Designing a minibinder against the molybdopterin synthase catalytic subunit

A tryptophan on a beta strand is the most distinctive residue of this site, with its broad ring set among nonpolar and polar neighbors. It belongs to our target, the molybdopterin synthase catalytic subunit from Bacteroidota, and we approach it with a helical minibinder of 81 residues. All the structures and binding effects here come from a prediction model, with no laboratory measurement behind them.

Here is the target: MIDIQILESTLNTQEAIQAVSGVQCGALITFTGTVRDNTTGRKVLRLEYECYQAMALGQMKALAENALGQYNIQHISIHHRMGILIPGDIAVIIAVGSAHRADAFAACQYLIDTLKQTVPIWKKEVFTDGEVWVSAHS

And here is the starting design: SQEERRKELLKEAKESREPYKKKLKEFGYDNVYEALKELTKEEKNEIAEEVMKSGITGPDAYKVLKTLLMRKAVEKLEAAQ

Predicted complex (target, then binder):
Amino acid sequence: MIDIQILESTLNTQEAIQAVSGVQCGALITFTGTVRDNTTGRKVLRLEYECYQAMALGQMKALAENALGQYNIQHISIHHRMGILIPGDIAVIIAVGSAHRADAFAACQYLIDTLKQTVPIWKKEVFTDGEVWVSAHS
Amino acid sequence: SQEERRKELLKEAKESREPYKKKLKEFGYDNVYEALKELTKEEKNEIAEEVMKSGITGPDAYKVLKTLLMRKAVEKLEAAQ
């Protein structure tokens, strides 16, 4: 089962966990990416995430399908937030459900590392003294 | 055809990426992400849809997307001179 969402509203970790839950799963692993209050010593006021929604959804779906084929896992959930985020906000949740924990850990790592490399999401970092556009993965 | 369009886009991404980066730098953009401000959301979406319609997937799709975004930004900057 694959659950992919791009939302402008606050992400809900419990929704992602429930999406990958099931009686066949003995392990649920989640990764939560949050906004930090600094980048290389500069104070971050906010991030503004932008994506090309149709392409981002398609790339995320393909990524999840590849993970289902490569790892012994049952369920994947990927939720990414768009729009304006402040320090402490959740930008991304990845959840994986599997029979055994080693498979879930491996798949979750693969998903976050590969998502950062293949999904077209960008962010504007807004500082006290300026702003820059960067890759969402930098 | 879709296959011909796919080959054209992949060739452009391979051959034109560095020239577009150089031109953007001449306009004062040190990276492609800063040049995104020259594009409307509609323009970015149209380019992404073109890549999707080509059938290119995975890392190549992202490389092609970035190349086409740079091309559009250069075109707009040159037209504004």
């Amino acid at each position: 089962m694959i659950d992919i969402q791009i939302l402008e509203s606050t992400l809900n970790t419990q929704e992602a966990i429930q999406a990958v839950s099931g009686v066949q799963c003995g392990a649920l692993i989640t990764f939560t990416g949050t906004v930090r209050d600094n980048t290389t010593g500069r104070k971050v006021l906010r991030l503004e995430y932008e994506c090309y929604q149709a392409m981002a959804l398609g790339q995320m779906k393909a990524l999840a399908e590849n993970a289902l084929g490569q790892y012994n896992i049952q369920h994947i959930s990927i939720h990414h937030r768009m729009g304006i985020l402040i320090p402490g906000d959740i930008a991304v949740i990845i959840a994986v459900g599997s029979a055994h924990r080693a498979d879930a850990f491996a798949a979750c790592q693969y998903l976050i590392d590969t998502l950062k490399q293949t999904v077209p999401i960008w962010k504007k970092e807004v500082f006290t003294d300026g702003e820059v556009w960067v890759s969402a993965h930098s | 055809s879709q296959e011909e369009r796919r080959k054209e886009l992949l060739k452009e991404a391979k051959e034109s990426r560095e020239p577009y980066k150089k031109k953007l730098k001449e306009f004062g953009y040190d990276n492609v992400y800063e040049a995104l401000k020259e594009l409307t959301k509609e323009e970015k979406n149209e380019i992404a849809e073109e890549v999707m319609k080509s059938g290119i997937t995975g890392p190549d799709a992202y490389k092609v997307l970035k190349t086409l975004l740079m091309r559009k930004a250069v075109e707009k900057l040159e037209a504004a001179q």

At the outset, the binder's second helix sets Tyr33 and Leu36 against that tryptophan, target Trp122. Its third helix pairs Lys44 with target Glu50, and lays Ala48 and Met52 along target Tyr52, Ala54 and Met55. In the following loop, the backbone of Gly58 hydrogen bonds to target Gln59. From the fourth helix, Pro59, Tyr62 and Leu65 cover the area around target Thr118 and Pro120. Every mutation is in the binder, and each variant is built on the best design so far and compared with it.

We begin with Tyr33 to Met together with Ile56 to Leu, and predicted affinity increases. Methionine still meets target Trp122 and Ser135 but gives up the tyrosine's contacts with Trp133 and Val134. Loop position 56 has no lasting contact either way, while binder Asn45 now rests against target Tyr52. These contacts do not tell us which mutation helps. Both carry forward.

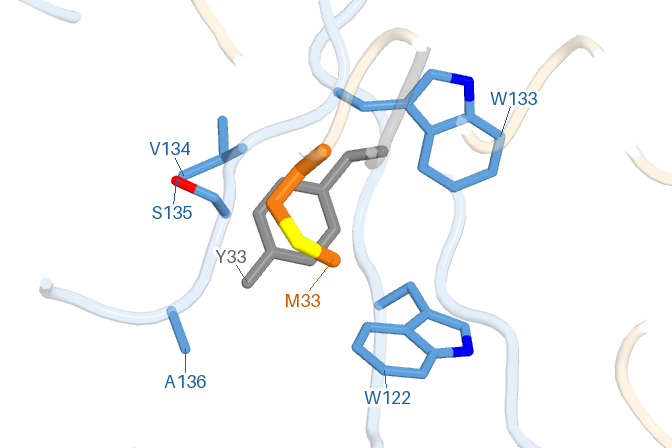
Tyr33 to Met beside target Trp122, Trp133, Val134 and Ser135, with the old side chain gray, the new one orange and the target blue. These views use one predicted model apiece and draw its polar contacts as dashes; the text follows the consensus of the predictions, so the two can differ.

Next, Met33 to Tyr is combined with Leu69 to Tyr, and the pair is computed to be favorable. The restored Tyr33 regains target Val134. On the fourth helix, Tyr69 touches target Trp122 as the leucine did, but offers it a broader, aromatic surface. We keep both, without being able to divide the credit from this comparison.

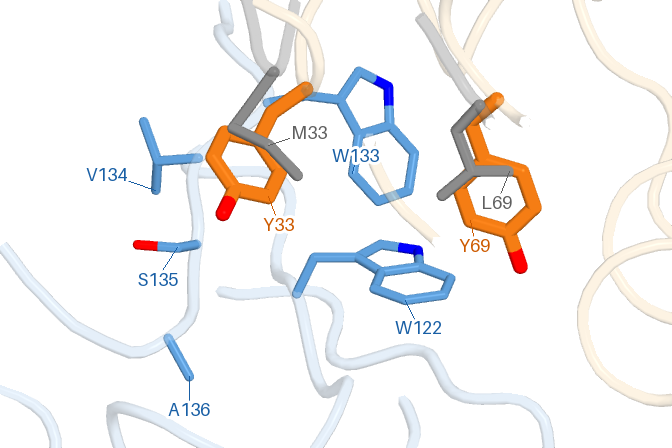
Met33 to Tyr and Leu69 to Tyr, with target Trp122, Trp133, Val134 and Ser135.

With Ala48 to Asp and Glu49 to Leu, predicted affinity decreases sharply. The model can no longer place the binder reliably. Ala48 sits against target Tyr52, which Glu49 only grazes. Pressing a charge into the alanine's snug spot is a plausible cause, though the leucine may contribute.

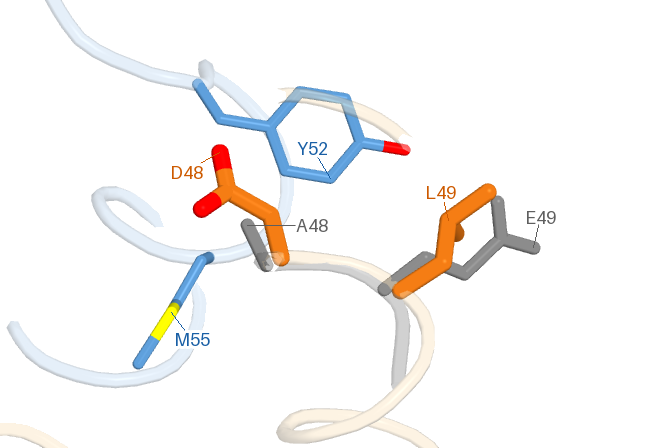
Ala48 to Asp and Glu49 to Leu, overlaid on the earlier design's pose near target Tyr52 and Met55.

Gly58 to Met, paired with Leu65 to Ile, is computed to be strongly unfavorable, and the binding arrangement is again uncertain. The glycine supplies the backbone hydrogen bond to target Gln59, and the leucine nestles against target Met55, Pro120 and Trp122. Either new bulk in the loop or a beta-branched residue in the helix could upset the fit.

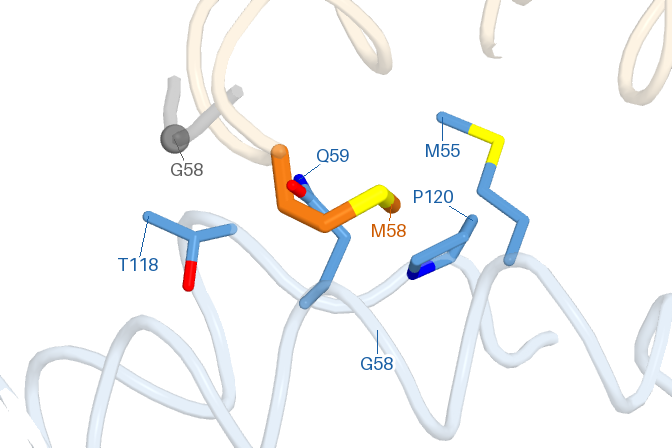
Gly58 to Met, overlaid on the earlier design's pose near target Met55, Gln59, Thr118 and Pro120.

When Gly58 goes to Tyr on its own, predicted affinity decreases. The ring reaches target Ala62, Leu63, Asn66, Thr114 and Thr118, and hydrogen bonds to Tyr110. But the backbone bond to target Gln59 disappears, and binder Pro59 leaves target Thr118. The added surface apparently cannot make up for disturbing the loop.

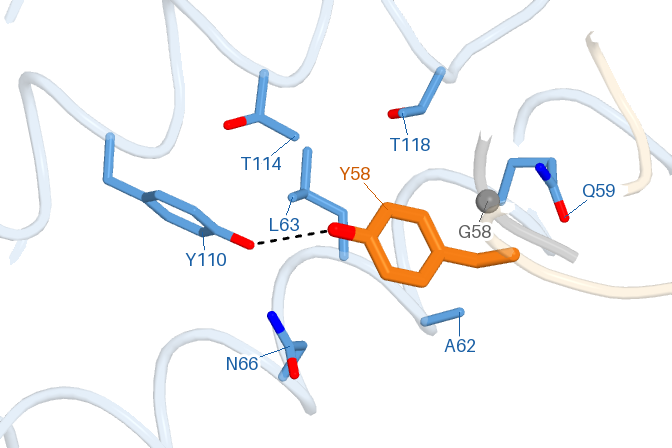
Gly58 to Tyr among target Gln59, Ala62, Tyr110, Thr114 and Thr118.

Taking Tyr69 back to Leu is computed to be unfavorable. In this model, the leucine has no persistent contact with target Trp122. Because this mutation stands alone, it shows that Tyr69 contributes to the prediction, probably by reaching the tryptophan more fully.

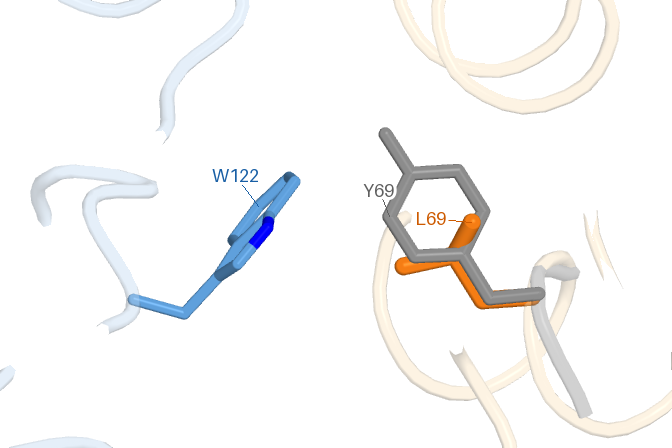
Tyr69 to Leu next to target Trp122.

Back in the loop, we have Thr57 to Ile, and predicted affinity increases. Threonine only brushes target Gln59, whereas isoleucine lies against both Gln59 and Ala62. Trading a hydroxyl for more hydrocarbon seems to suit the side of this target helix. Binder Lys37 also picks up target Trp133. Ile57 joins the best design so far.

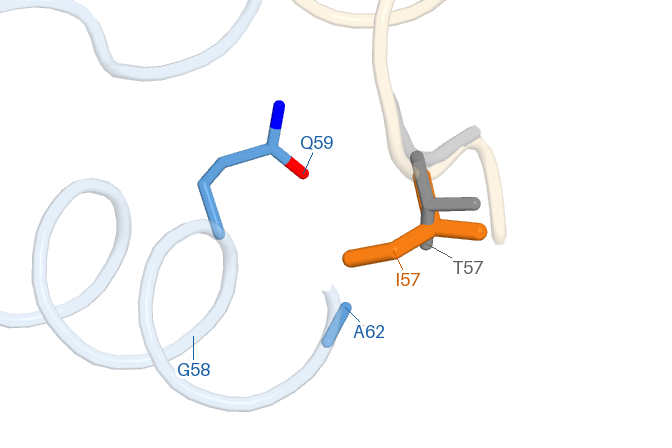
Thr57 to Ile beside target Gly58, Gln59 and Ala62.

Lys44 to Glu brings a large decrease in predicted affinity. The lysine forms a salt bridge with target Glu50, and the glutamate finds no stable partner. Reversing the charge presumably turns attraction into repulsion.

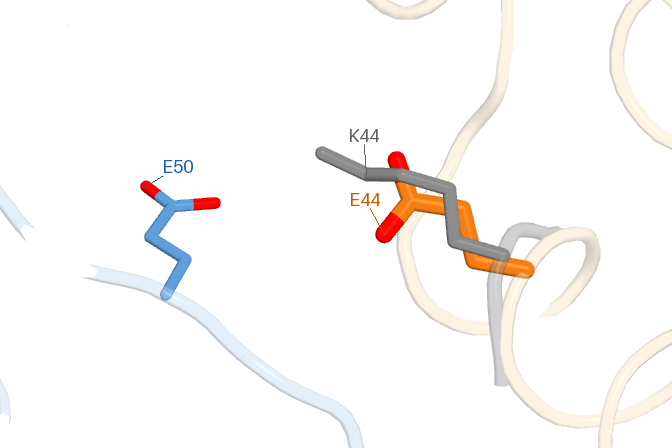
Lys44 to Glu near target Glu50.

Tyr69 to Val is computed to be highly unfavorable. The contact with target Trp122 is lost, as it is with leucine. Valine is shorter still and less comfortable in a helix, which may account for the steeper penalty.

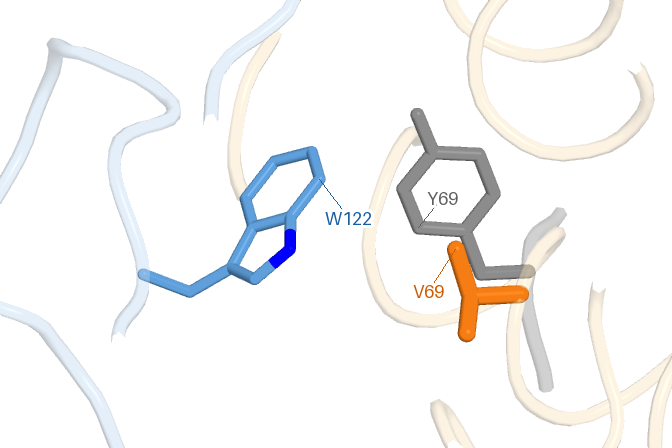
Tyr69 to Val next to target Trp122.

For Gly58 to Ser, predicted affinity decreases. Serine keeps the backbone bond to target Gln59 and adds hydrogen bonds to Gln59 and the backbone of Thr118. Yet binder Ile57 loses target Gln59, and binder Glu34 and Lys37 lose target Trp133, although Leu36 gains it. Even a small side chain here may shift how the whole binder sits.

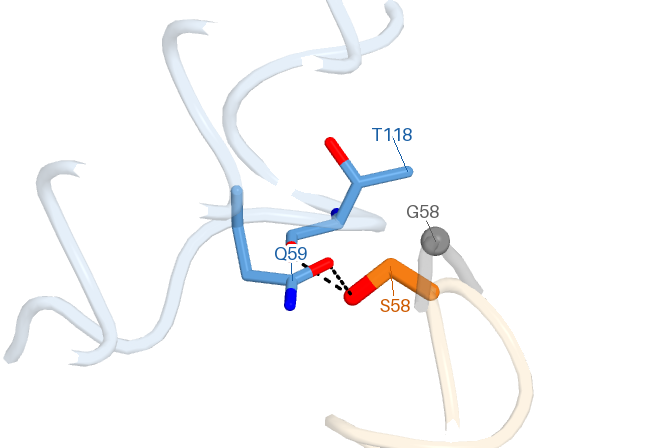
Gly58 to Ser with target Gln59 and Thr118.

On the third helix, Met52 to Gly is computed to be severely unfavorable, leaving the binder's placement in doubt. Methionine spans target Tyr52, Ala54 and Met55. Glycine removes that nonpolar cover and probably weakens the helix too.

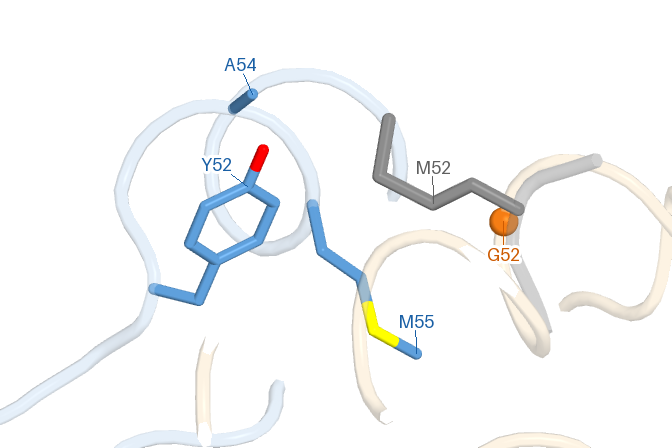
Met52 to Gly near target Tyr52, Ala54 and Met55.

With Gly58 to Asn, predicted affinity decreases steeply, and the model settles on no trustworthy complex. Size alone cannot explain this, since the larger tyrosine costs less. Still, every replacement so far fares worse than glycine, suggesting that its backbone freedom helps the loop meet target Gln59.

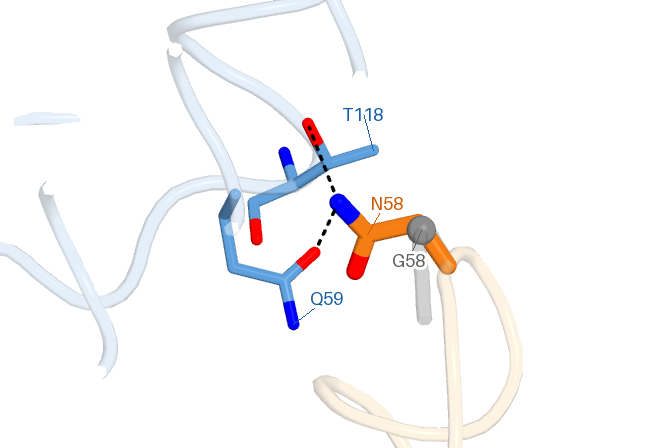
Gly58 to Asn near target Gln59 and Thr118.

Glu34 to Gln together with Lys44 to Arg leaves predicted affinity essentially unchanged. Glu34 touches target Val132 and hydrogen bonds to the backbone of Trp133, which glutamine merely skims, and binder Lys37 loses Trp133 too. Arginine preserves the salt bridge to target Glu50, so either positive residue appears to serve, though the two mutations could offset each other. Neither is kept.

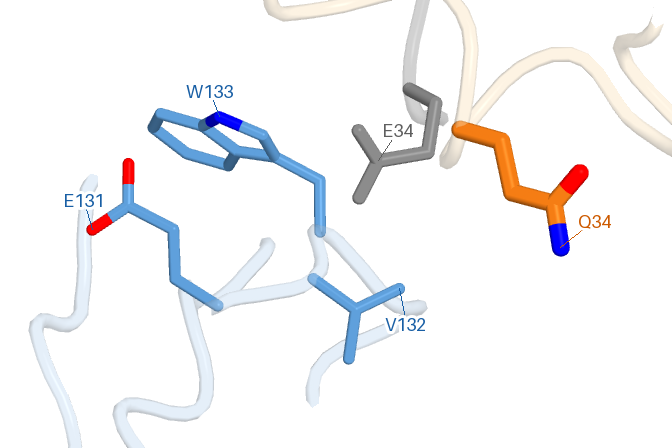
Glu34 to Gln near target Glu131, Val132 and Trp133.

Asn45 to Asp is computed to be about neutral. The two similarly shaped residues both lean on target Tyr52. Binder Lys41 gains a hydrogen bond to the backbone of target Cys51, while binder Glu34 and Lys37 let go of target Trp133, perhaps an even trade. Asn45 stays.

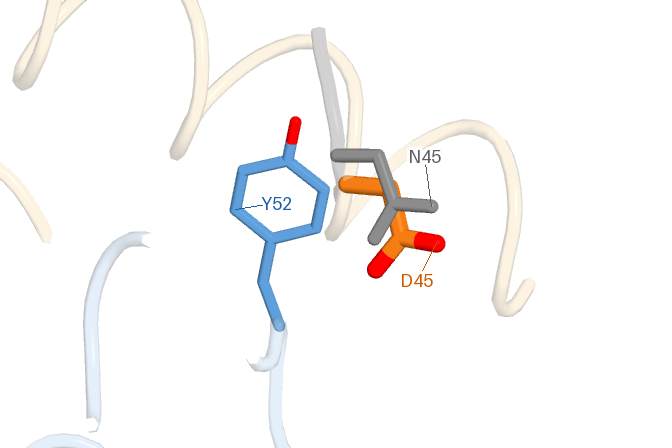
Asn45 to Asp beside target Tyr52.

Ile57 to Asn decreases predicted affinity. Where isoleucine covers target Gln59 and Ala62, asparagine hardly reaches Gln59. Like the original threonine, this polar side chain seems a poorer match for the surface.

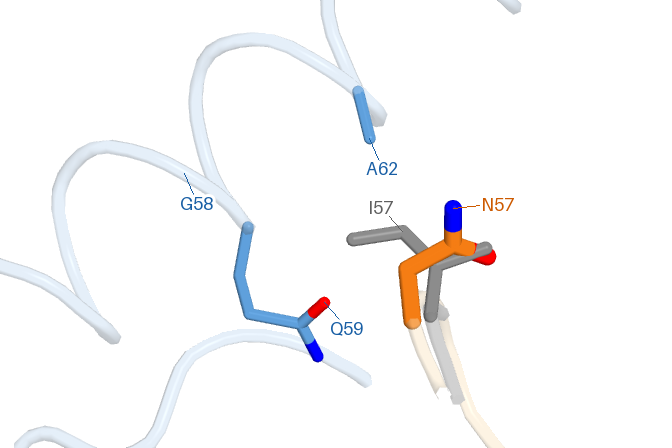
Ile57 to Asn beside target Gly58, Gln59 and Ala62.

Combining Tyr33 to Met with Ile57 to Tyr is computed to be very unfavorable. Methionine holds target Trp122 and Val134 but drops Trp133 and Ser135, and Tyr57 makes only glancing contact with target Gln59 and Ala62. Both patches thin out. Since Met33 also appears in an earlier favorable variant, we should be wary of blaming it alone.

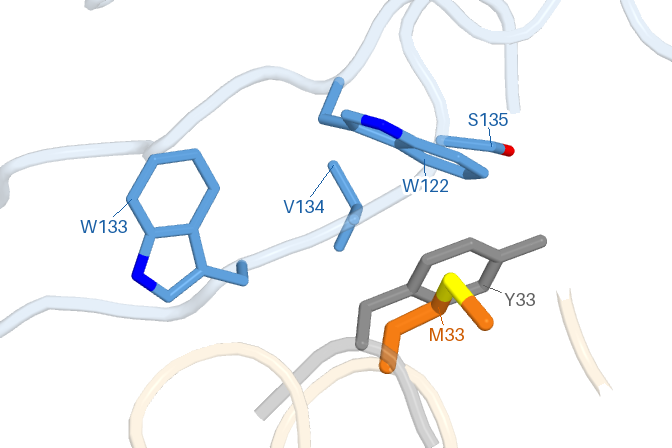
Tyr33 to Met with target Trp122, Trp133, Val134 and Ser135.

On the fourth helix, Ala61 to Val decreases predicted affinity. Alanine lies just within reach of target Met55 and Gln59, while valine presses against target Pro120. Binder Leu56 and Tyr62 even gain hydrogen bonds, to target Gln59 and the backbone of Ile121 respectively. The contacts do not explain the loss.

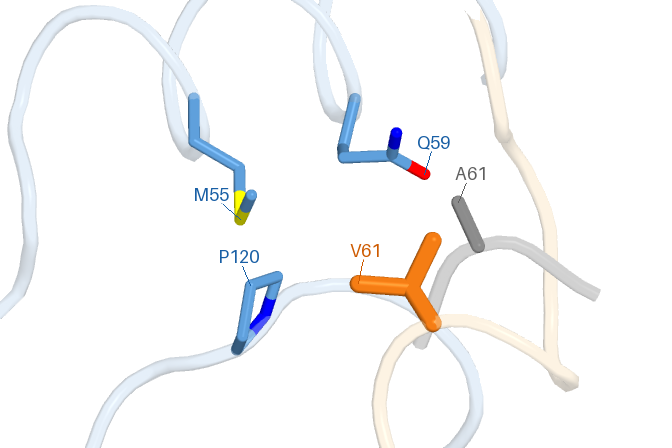
Ala61 to Val among target Met55, Gln59 and Pro120.

With Pro59 to Val, predicted affinity increases. Both residues rest on target Thr118, and binder Leu36 now adds a contact with target Trp133. Removing proline's ring may let the start of the fourth helix settle differently, though the local contacts offer no clear reason. Val59 is kept.

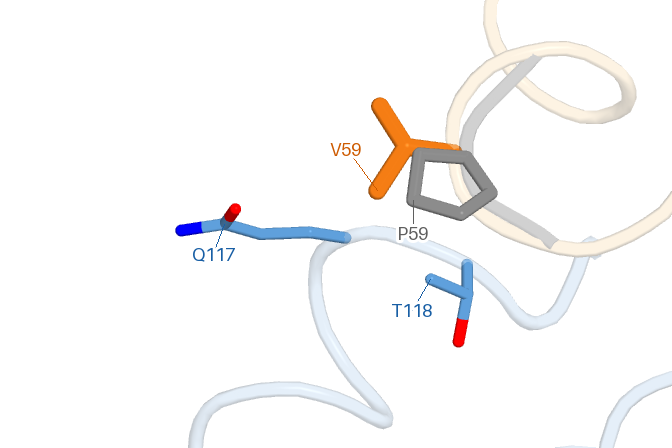
Pro59 to Val beside target Gln117 and Thr118.

That variant is the best design overall. It differs from the start by Ile56 to Leu, Thr57 to Ile, Pro59 to Val and Leu69 to Tyr. Its predicted affinity is far higher than the starting design's, and its interface is modelled with confidence.

Here is its sequence: SQEERRKELLKEAKESREPYKKKLKEFGYDNVYEALKELTKEEKNEIAEEVMKSGLIGVDAYKVLKTLYMRKAVEKLEAAQ

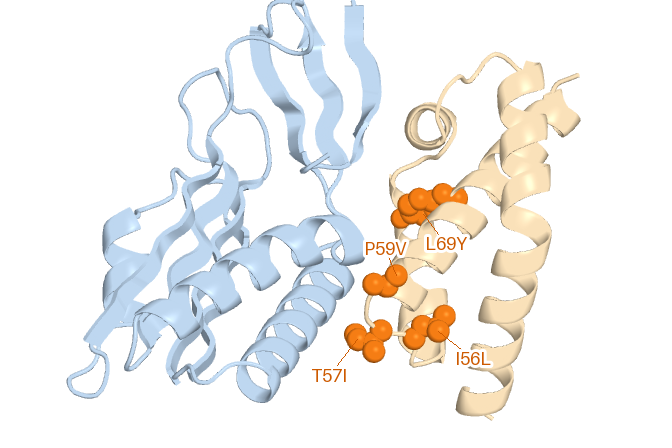
The final complex, with the target pale blue, the binder pale orange and the side chains that differ from the start as orange spheres.

So what does this target want from a binder? The predictions favor aromatic and nonpolar cover for target Trp122, with tyrosine at binder position 69 preferred over leucine or valine. Binder Tyr33, Leu36 and Tyr62 complete that cover and Leu65 meets target Met55 and Pro120, although none of these is tested alone. Around target Tyr52 and Met55, the predictions favor methionine at binder position 52 and, less certainly, alanine at 48. Opposite target Glu50, they favor a positive charge at binder position 44.

Near target Gln59, Ala62 and Thr118, the favored binder residues are isoleucine at 57, glycine at 58 and valine at 59, with alanine retained at 61. Positions 34 and 45 appear to tolerate conservative swaps. The predictions argue against a negative charge at 44, a small polar residue at 57, stripping the side chain from 52, and replacing Gly58, even when the replacement makes more contacts.